# Mutations of a nanobody modelled against a four-helix bundle copper-binding protein

A glutamate in an acidic stretch of helix, with arginines nearby, marked the site studied on the four-helix bundle copper-binding protein of Cohnella candidum. The binder was a nanobody (VHH), numbered sequentially along its chain. All structures and binding effects were evaluated by computation, and none was measured.

Target sequence: MDDAALQNCIRECMQCVQACNRCYYSCLNEEDPGMMKDCIRLDRECASICFYAADALSRGTPFSASIAELCAQICDACGEECARHEHEHCKRCAEVCRSCAEACRRIAAPAA

Starting binder: EVQLVESGGGLVQPGGSLRLSCAASGSTSSTYTKAWYRQAPGKGRELVAGIYSDGYTFYADSVKGRFTISRDNAKNTLYLQMNSLRPEDTAVYYCAFYSYDSRRLGIYMYWGQGTLVTVSS

Predicted complex (target, then binder):
Amino acid sequence: MDDAALQNCIRECMQCVQACNRCYYSCLNEEDPGMMKDCIRLDRECASICFYAADALSRGTPFSASIAELCAQICDACGEECARHEHEHCKRCAEVCRSCAEACRRIAAPAA
Amino acid sequence: EVQLVESGGGLVQPGGSLRLSCAASGSTSSTYTKAWYRQAPGKGRELVAGIYSDGYTFYADSVKGRFTISRDNAKNTLYLQMNSLRPEDTAVYYCAFYSYDSRRLGIYMYWGQGTLVTVSS
Repeated sequence: MDDAALQNCIRECMQCVQACNRCYYSCLNEEDPGMMKDCIRLDRECASICFYAADALSRGTPFSASIAELCAQICDACGEECARHEHEHCKRCAEVCRSCAEACRRIAAPAA
Repeated sequence: EVQLVESGGGLVQPGGSLRLSCAASGSTSSTYTKAWYRQAPGKGRELVAGIYSDGYTFYADSVKGRFTISRDNAKNTLYLQMNSLRPEDTAVYYCAFYSYDSRRLGIYMYWGQGTLVTVSS
């Protein structure tokens, strides 16, 4: 496994935790939080999986490919949902989620 | 419920090109991320390329610059243009549509049955 790719994925996951938690908080404070239900739910799921992925990858988990694949799928879902909203925190979250998903896919790719 | 059917696979020499198609029918939610995966003999299934609902594309490093994903939303069809094919591209290629479904509370993935691509001299 390329160590540079691993370190980048861990870094991207931690940035994603922060962005999704900030988006979660901001969505709850919107005028109509009911319009933000799917974004709120996915922000929590995405922050949780990214936090776990960063932790597990840092300690050399034998399950890196499976964890990264799940993380990428959840980041895709969160990014798609957040991208539907005009709020700045949603746009930031969507960008970070997509970057994290790309980084996770480099870890998830099967060995030759 | 979405049904996916791939086509366009076949035998091709190294350096050649193929275009894969994935026809979708059934419920066509506007929120699917669409992707091509592949599975070589004795290996796990891996992402090849994807396209988000807003048109943003992404690629596995191994195919970047050689493969192009595209879609025709009017025909509910996903495409993969594969150029400069190599023997290591030999695999069964699968089309996948996926999204979060808030009613079913999960990431819901639909898969086609696959189309075989063989690259050999």

That glutamate, target E80, initially formed hydrogen bonds with binder T33 and S53. Binder Y52 and Y98 hydrogen-bonded to target D76, and binder D54 formed a salt bridge with target R98. Each round compared a mutated binder with the template, the best design up to that point. Mutations were carried forward only where stated.

(1) For the S53I+D54K variant, the predicted verdict was a severely impaired binder. No reliable pose was obtained. In CDR2, isoleucine lacked the hydroxyl that S53 had offered target E80, while lysine put a positive charge where D54 had paired with target R98. Either change could have unsettled the interface.

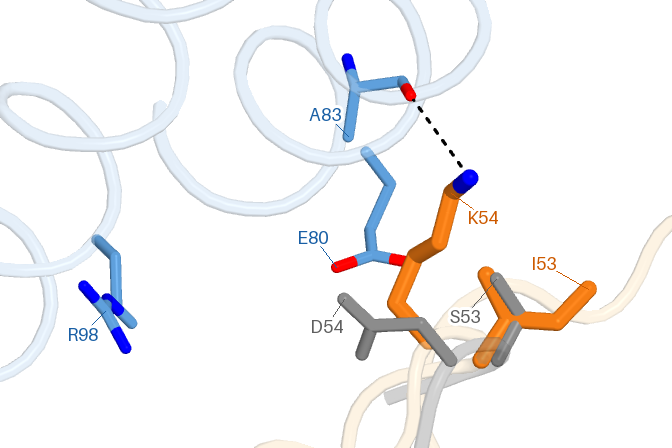
Binder S53I+D54K near target E80 and R98, with old side chains in gray, new ones in orange and target residues in blue. The close-ups each come from a single predicted structure, whose polar contacts are dashed; the text counts only contacts that most of the models share.

(2) The model estimated that Y52F+L105G diminished binding, and it could not place the variant with confidence. Y52 (CDR2) had lain against target D76, E80 and R98, and phenylalanine could not keep its hydrogen bond to D76. Binder L105 (CDR3) had only grazed target R41, making the missing hydroxyl the likelier cause.

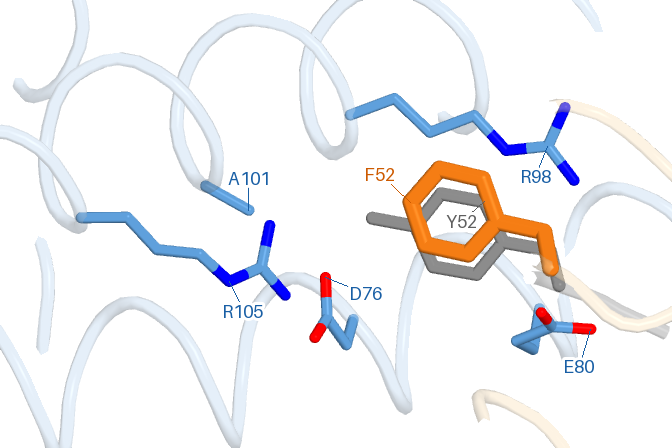
Binder Y52F with target D76, E80, R98 and R105.

(3) Model output for T31A+F58I indicated impaired binding, again with an uncertain pose. T31 (CDR1) had made marginal contact with target E80, whereas F58 (CDR2) had rested on target R105. A flat aromatic ring may have suited the arginine better than branched isoleucine did.

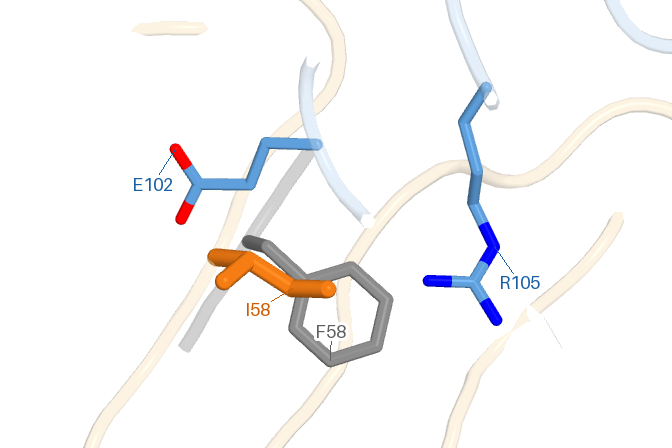
Binder F58I beside target E102 and R105.

(4) According to the prediction, R103G+M109Q made the binder better at holding the target. Both positions lay in CDR3, and neither residue at 103 made persistent contact. M109 had merely brushed target Q73, but the amide of Q109 hydrogen-bonded to it, plausibly outweighing the loss of packing between binder I107 and Q73. This variant became the template.

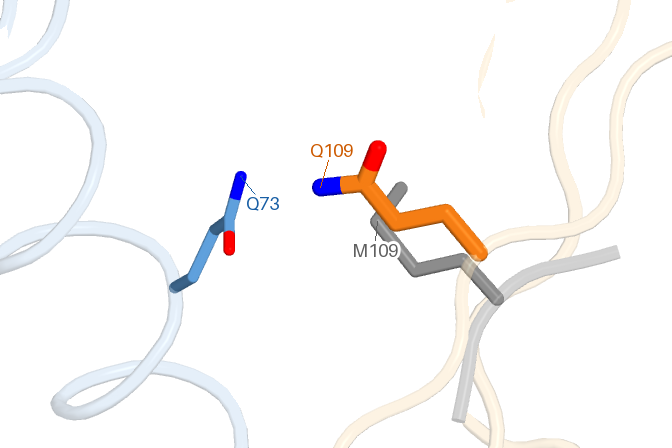
Binder M109Q beside target Q73.

(5) Once T33S+D54T was made, the binder was expected to grip far more loosely than the template. Its position on the target was unresolved. Serine kept a hydroxyl where T33 (CDR1) had bonded to target E80, but neutral threonine could not replace the salt bridge from D54 to target R98, the more obvious chemical loss.

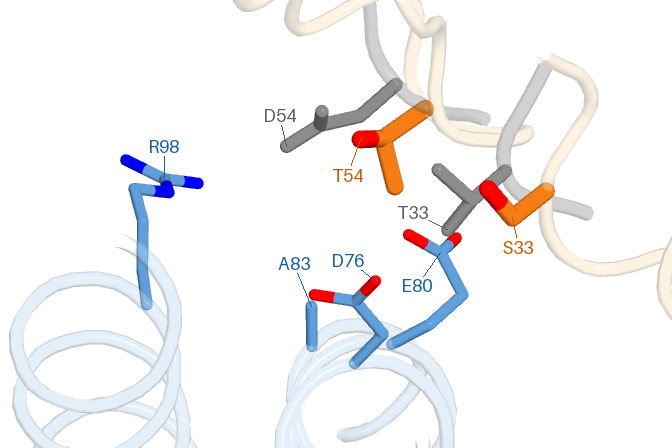
Binder T33S+D54T with target D76, E80 and R98.

(6) The computed effect of T31S+Y52F was a much looser hold, and no dependable pose emerged. Binder T31 had no stable contact in this template, so suspicion again fell on the Y52 hydroxyl and its bond to target D76.

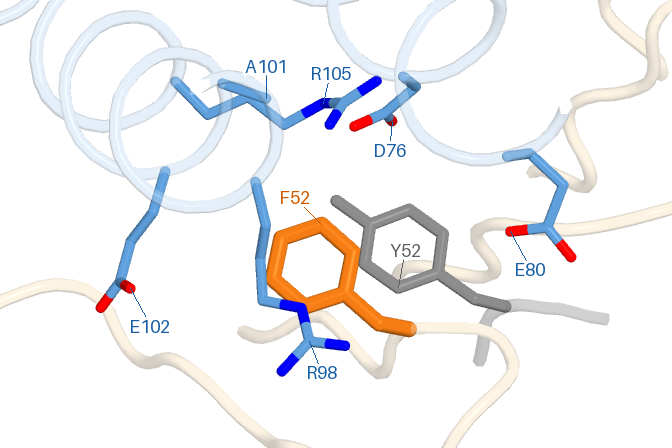
Binder Y52F among target D76, E80, R98 and E102.

(7) The F58L+S102K variant was judged by the model to be an impaired binder. S102 (CDR3) had hardly reached target D38 and R41. Lysine formed salt bridges with target D38 and E81, but also approached the like-charged target R84. Leucine gave up the packing of F58 on target R105, and binder T33 and Y56 lost hydrogen bonds to target E80 and E102, respectively. The new ion pairs apparently did not compensate.

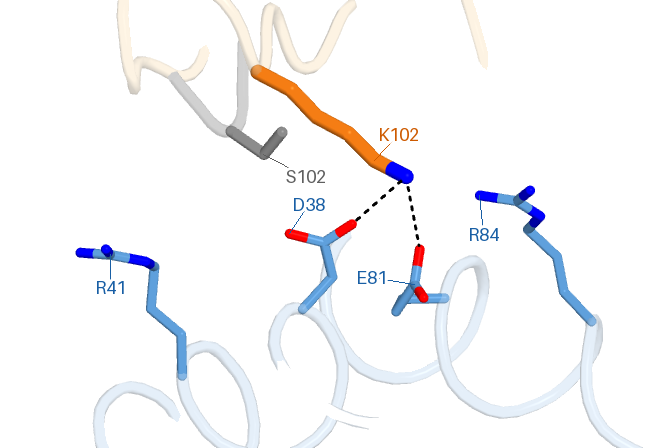
Binder S102K among target D38, R41, E81 and R84.

(8) Y52F+Q109D was estimated to diminish binding. Binder F52 still lay against target R98 but no longer engaged D76 or E80, and binder D109 lost the hydrogen bond to target Q73. Aspartate, shorter than glutamine and negative, may have fitted this acidic helix poorly. New contacts from binder Y37 to target R105 and P110 were not enough.

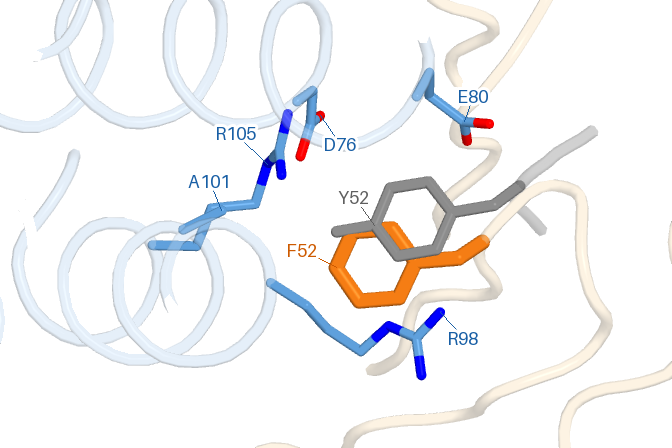
Binder Y52F with target D76, E80, R98 and R105.

(9) For T31I+T33L, the model returned greatly improved binding. The pose shifted: binder L33 gave up the threonine's hydrogen bonds to target E80 and packed against target R105, while I31 made no lasting contact. Binder Y32 took over from Y52 in hydrogen-bonding to target D76, and framework Y37 and R45 settled on target P110 and A112. The gain probably reflected this reseating, for which neither CDR1 mutation could be credited alone. The variant was adopted as the template.

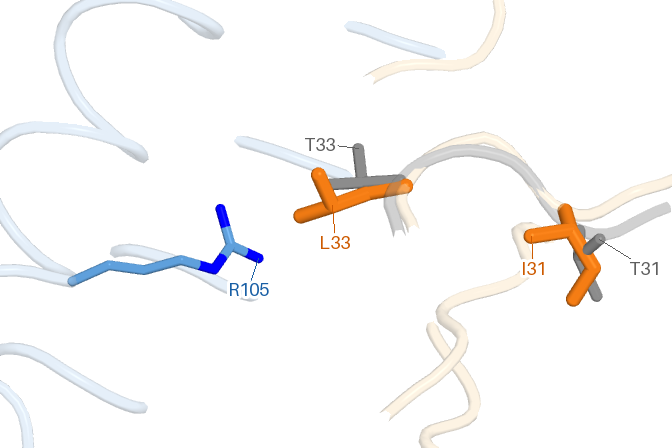
Binder T31I+T33L and target R105, with the old binder laid onto the new pose.

(10) Y52N+Y100F was predicted to make the binder far worse at holding the target, and left the pose undetermined. Asparagine removed the ring that had covered target R98. Y100 (CDR3) had lain across target A77, E80 and E81, and phenylalanine could not retain its hydrogen bond to E81. Both losses may have mattered.

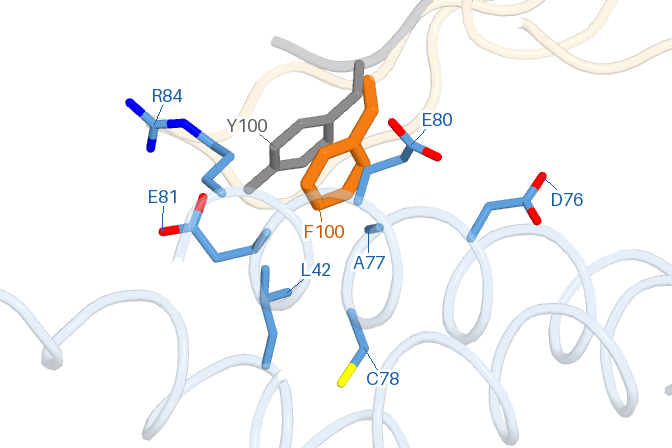
Binder Y100F near target A77, E80 and E81, with the variant laid onto the earlier design's pose.

(11) With Y56G+G106L in place, the modelled grip was tighter than the template's. Neither new residue held a steady contact, and Y56 (CDR2) had only skimmed target R98 and E102. However, binder Y52 now packed against E102 and hydrogen-bonded to it, while binder L33 left target R105. Removing bulk at 56 may have made room for Y52, although a contribution from L106 (CDR3) was not excluded. Both mutations were carried into the new template.

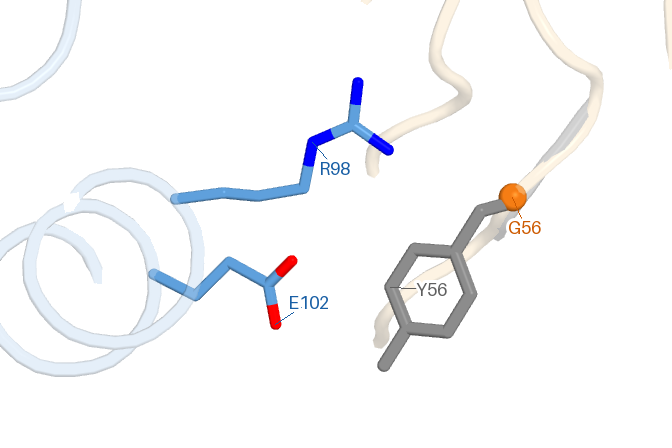
Binder Y56G beside target R98 and E102.

(12) The change F58W+I107F loosened the predicted hold considerably. Tryptophan kept the packing of F58 on target E102 and reached R106, but binder Y52 lost its packing on E102 and binder Y59 its backbone hydrogen bond to R106. In CDR3, F107 lost the isoleucine's contact with target D76 and A77. The larger rings may have been too bulky for these sites.

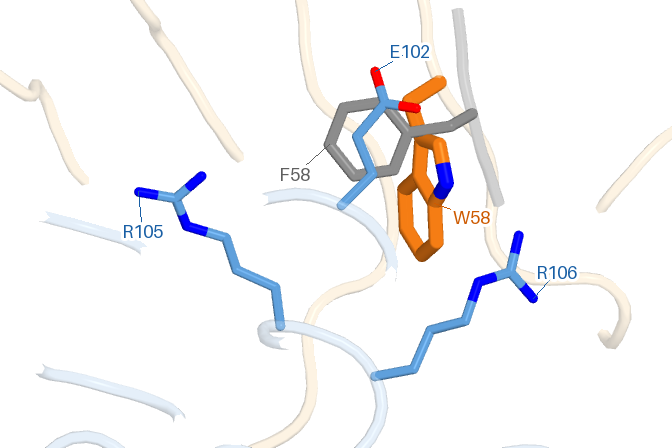
Binder F58W with target E102, R105 and R106.

(13) The computed verdict on Y32K+Y100R was a strongly impaired binder. Each new side chain formed a salt bridge with target E80, but the tyrosines' hydrogen bonds to target D76 and E81 disappeared. Binder Y52 also moved from target E102 back to D76. Charge complementarity seemed a poor substitute for rings that combined packing with hydrogen bonding.

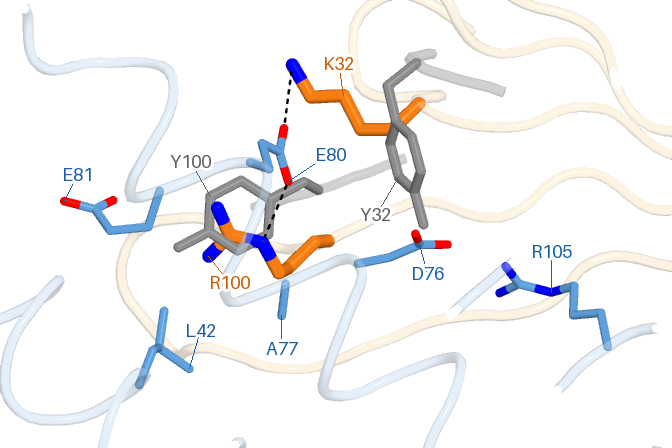
Binder Y32K+Y100R with target D76, A77, E80 and E81.

(14) The model estimated that Y32N+Y52F sharply reduced binding, and it found no trustworthy pose. Asparagine was probably too small to reproduce the packing and hydrogen bonding of Y32 at target D76 and E80. Phenylalanine again removed the Y52 hydroxyl, whose partner was now target E102.

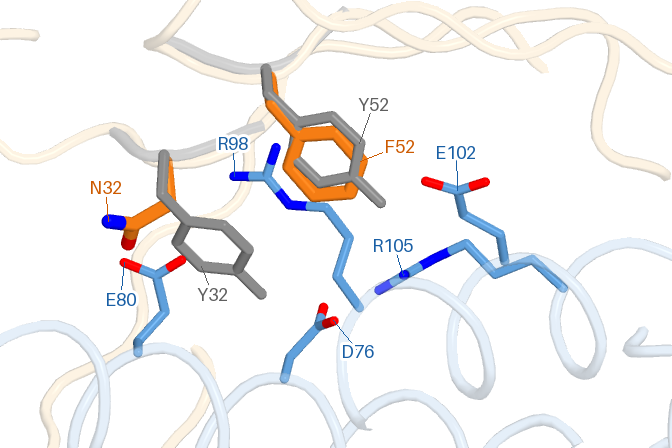
Binder Y32N+Y52F near target D76, E80 and E102, with the variant laid onto the earlier design's pose.

(15) Model output for D54L+Q109R showed heavily impaired binding. The pose moved, and binder L54, unable to pair with target R98, lay against target E80, A83 and R84, bonding to E80 through its backbone. Q109 had hydrogen-bonded to target E69 in this template, whereas arginine scarcely reached it. The bonds from binder Y32 to target D76 and from binder Y52 to target E102 were also lost, suggesting that D54 had helped fix the orientation.

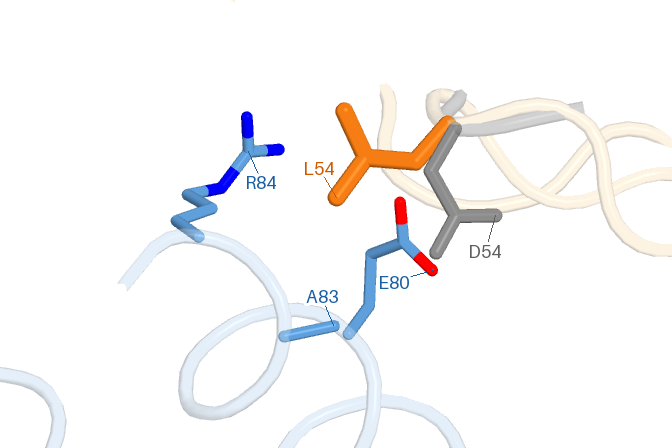
Binder D54L with target E80, A83 and R84, with the old binder laid onto the new pose.

(16) By prediction, D54A+I107Q left the binder much worse at holding the target. The variant could not be positioned reliably. Alanine removed the charge that paired with target R98, and polar glutamine was probably less suited than isoleucine to packing over target D76 and A77.

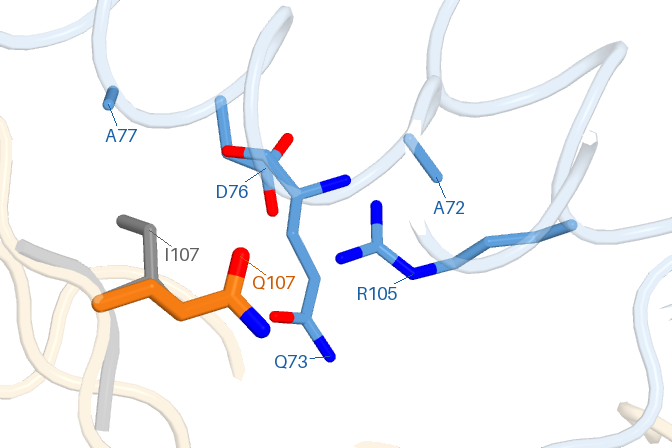
Binder I107Q near target D76 and A77, with the variant laid onto the earlier design's pose.

(17) After F58V+S102G, the expected grip was looser than the template's. Valine still contacted target E102, but binder L47 and Y98 came off target R105, and glycine lost most of the serine's packing on target R84. The smaller side chains presumably filled the interface less well, despite a new contact between binder L105 and target R41.

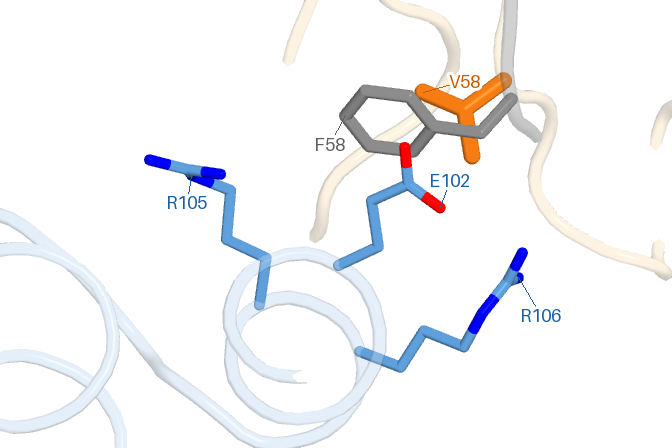
Binder F58V beside target E102, R105 and R106.

(18) With G56S+G103R, the computed hold was neither appreciably tighter nor looser. Binder S56 added a hydrogen bond to target R98 without evident benefit, and the restored R103 made no consistent contact. Both positions appeared tolerant of these residues, and the template was kept.

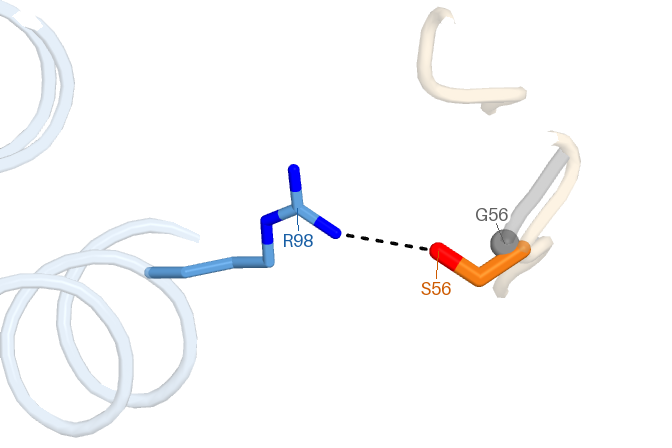
Binder G56S beside target R98.

(19) The Y32M+Y98N variant was predicted to be a much poorer binder. Methionine preserved packing on target D76 and E80 but not the hydrogen bond to D76. In CDR3, asparagine largely withdrew from target R105, on which binder Y98 had rested, and binder Q109 lost its bond to target E69. Packing alone at position 32 may have been insufficient, though its effect could not be separated from that at 98.

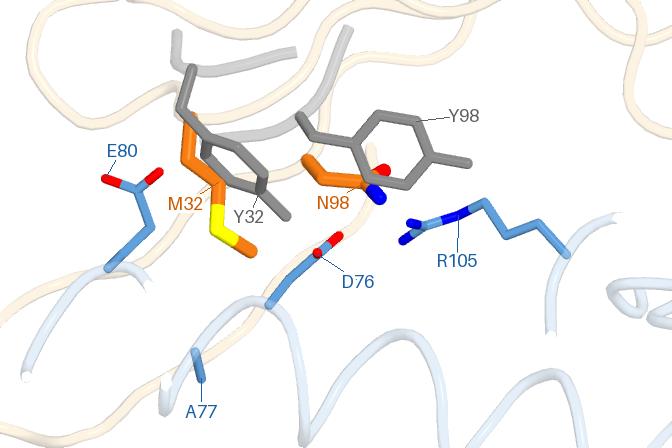
Binder Y32M+Y98N with target D76, E80 and R105.

The best design was the template from round 11, carrying T31I+T33L+Y56G+R103G+G106L+M109Q. It was predicted to bind far better than the starting binder, with a confidently modelled interface.

Final binder: EVQLVESGGGLVQPGGSLRLSCAASGSTSSIYLKAWYRQAPGKGRELVAGIYSDGGTFYADSVKGRFTISRDNAKNTLYLQMNSLRPEDTAVYYCAFYSYDSGRLLIYQYWGQGTLVTVSS

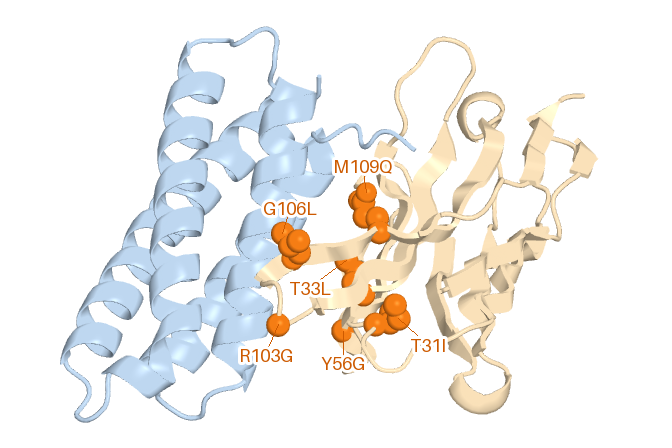
The whole final complex, with the target in pale blue, the binder in pale orange and side chains that differ from the start as orange spheres.

Because mutations were always paired, preferences at single positions remained inferences. The predictions favored tyrosines that both packed and hydrogen-bonded to target carboxylates: binder Y32 at D76 and E80, Y100 at E80 and E81, and Y52 between R98 and E102. They also favored an aspartate at binder position 54 opposite target R98, a phenylalanine at 58 against target E102, and an isoleucine at 107 over target D76 and A77. A neutral amide at binder 109 suited target Q73 or E69, and a small residue suited binder 56. Binder L47 and Y98 covered target R105, while framework Y37, W111 and R45 lay against the target's tail at P110 and A112.

The predictions disfavored variants that removed the interface tyrosines' rings or hydroxyls, neutralized or reversed binder D54, or replaced binder F58 with larger or aliphatic side chains. They also disfavored variants that added lysine or arginine toward the target's acidic residues, even when new salt bridges formed.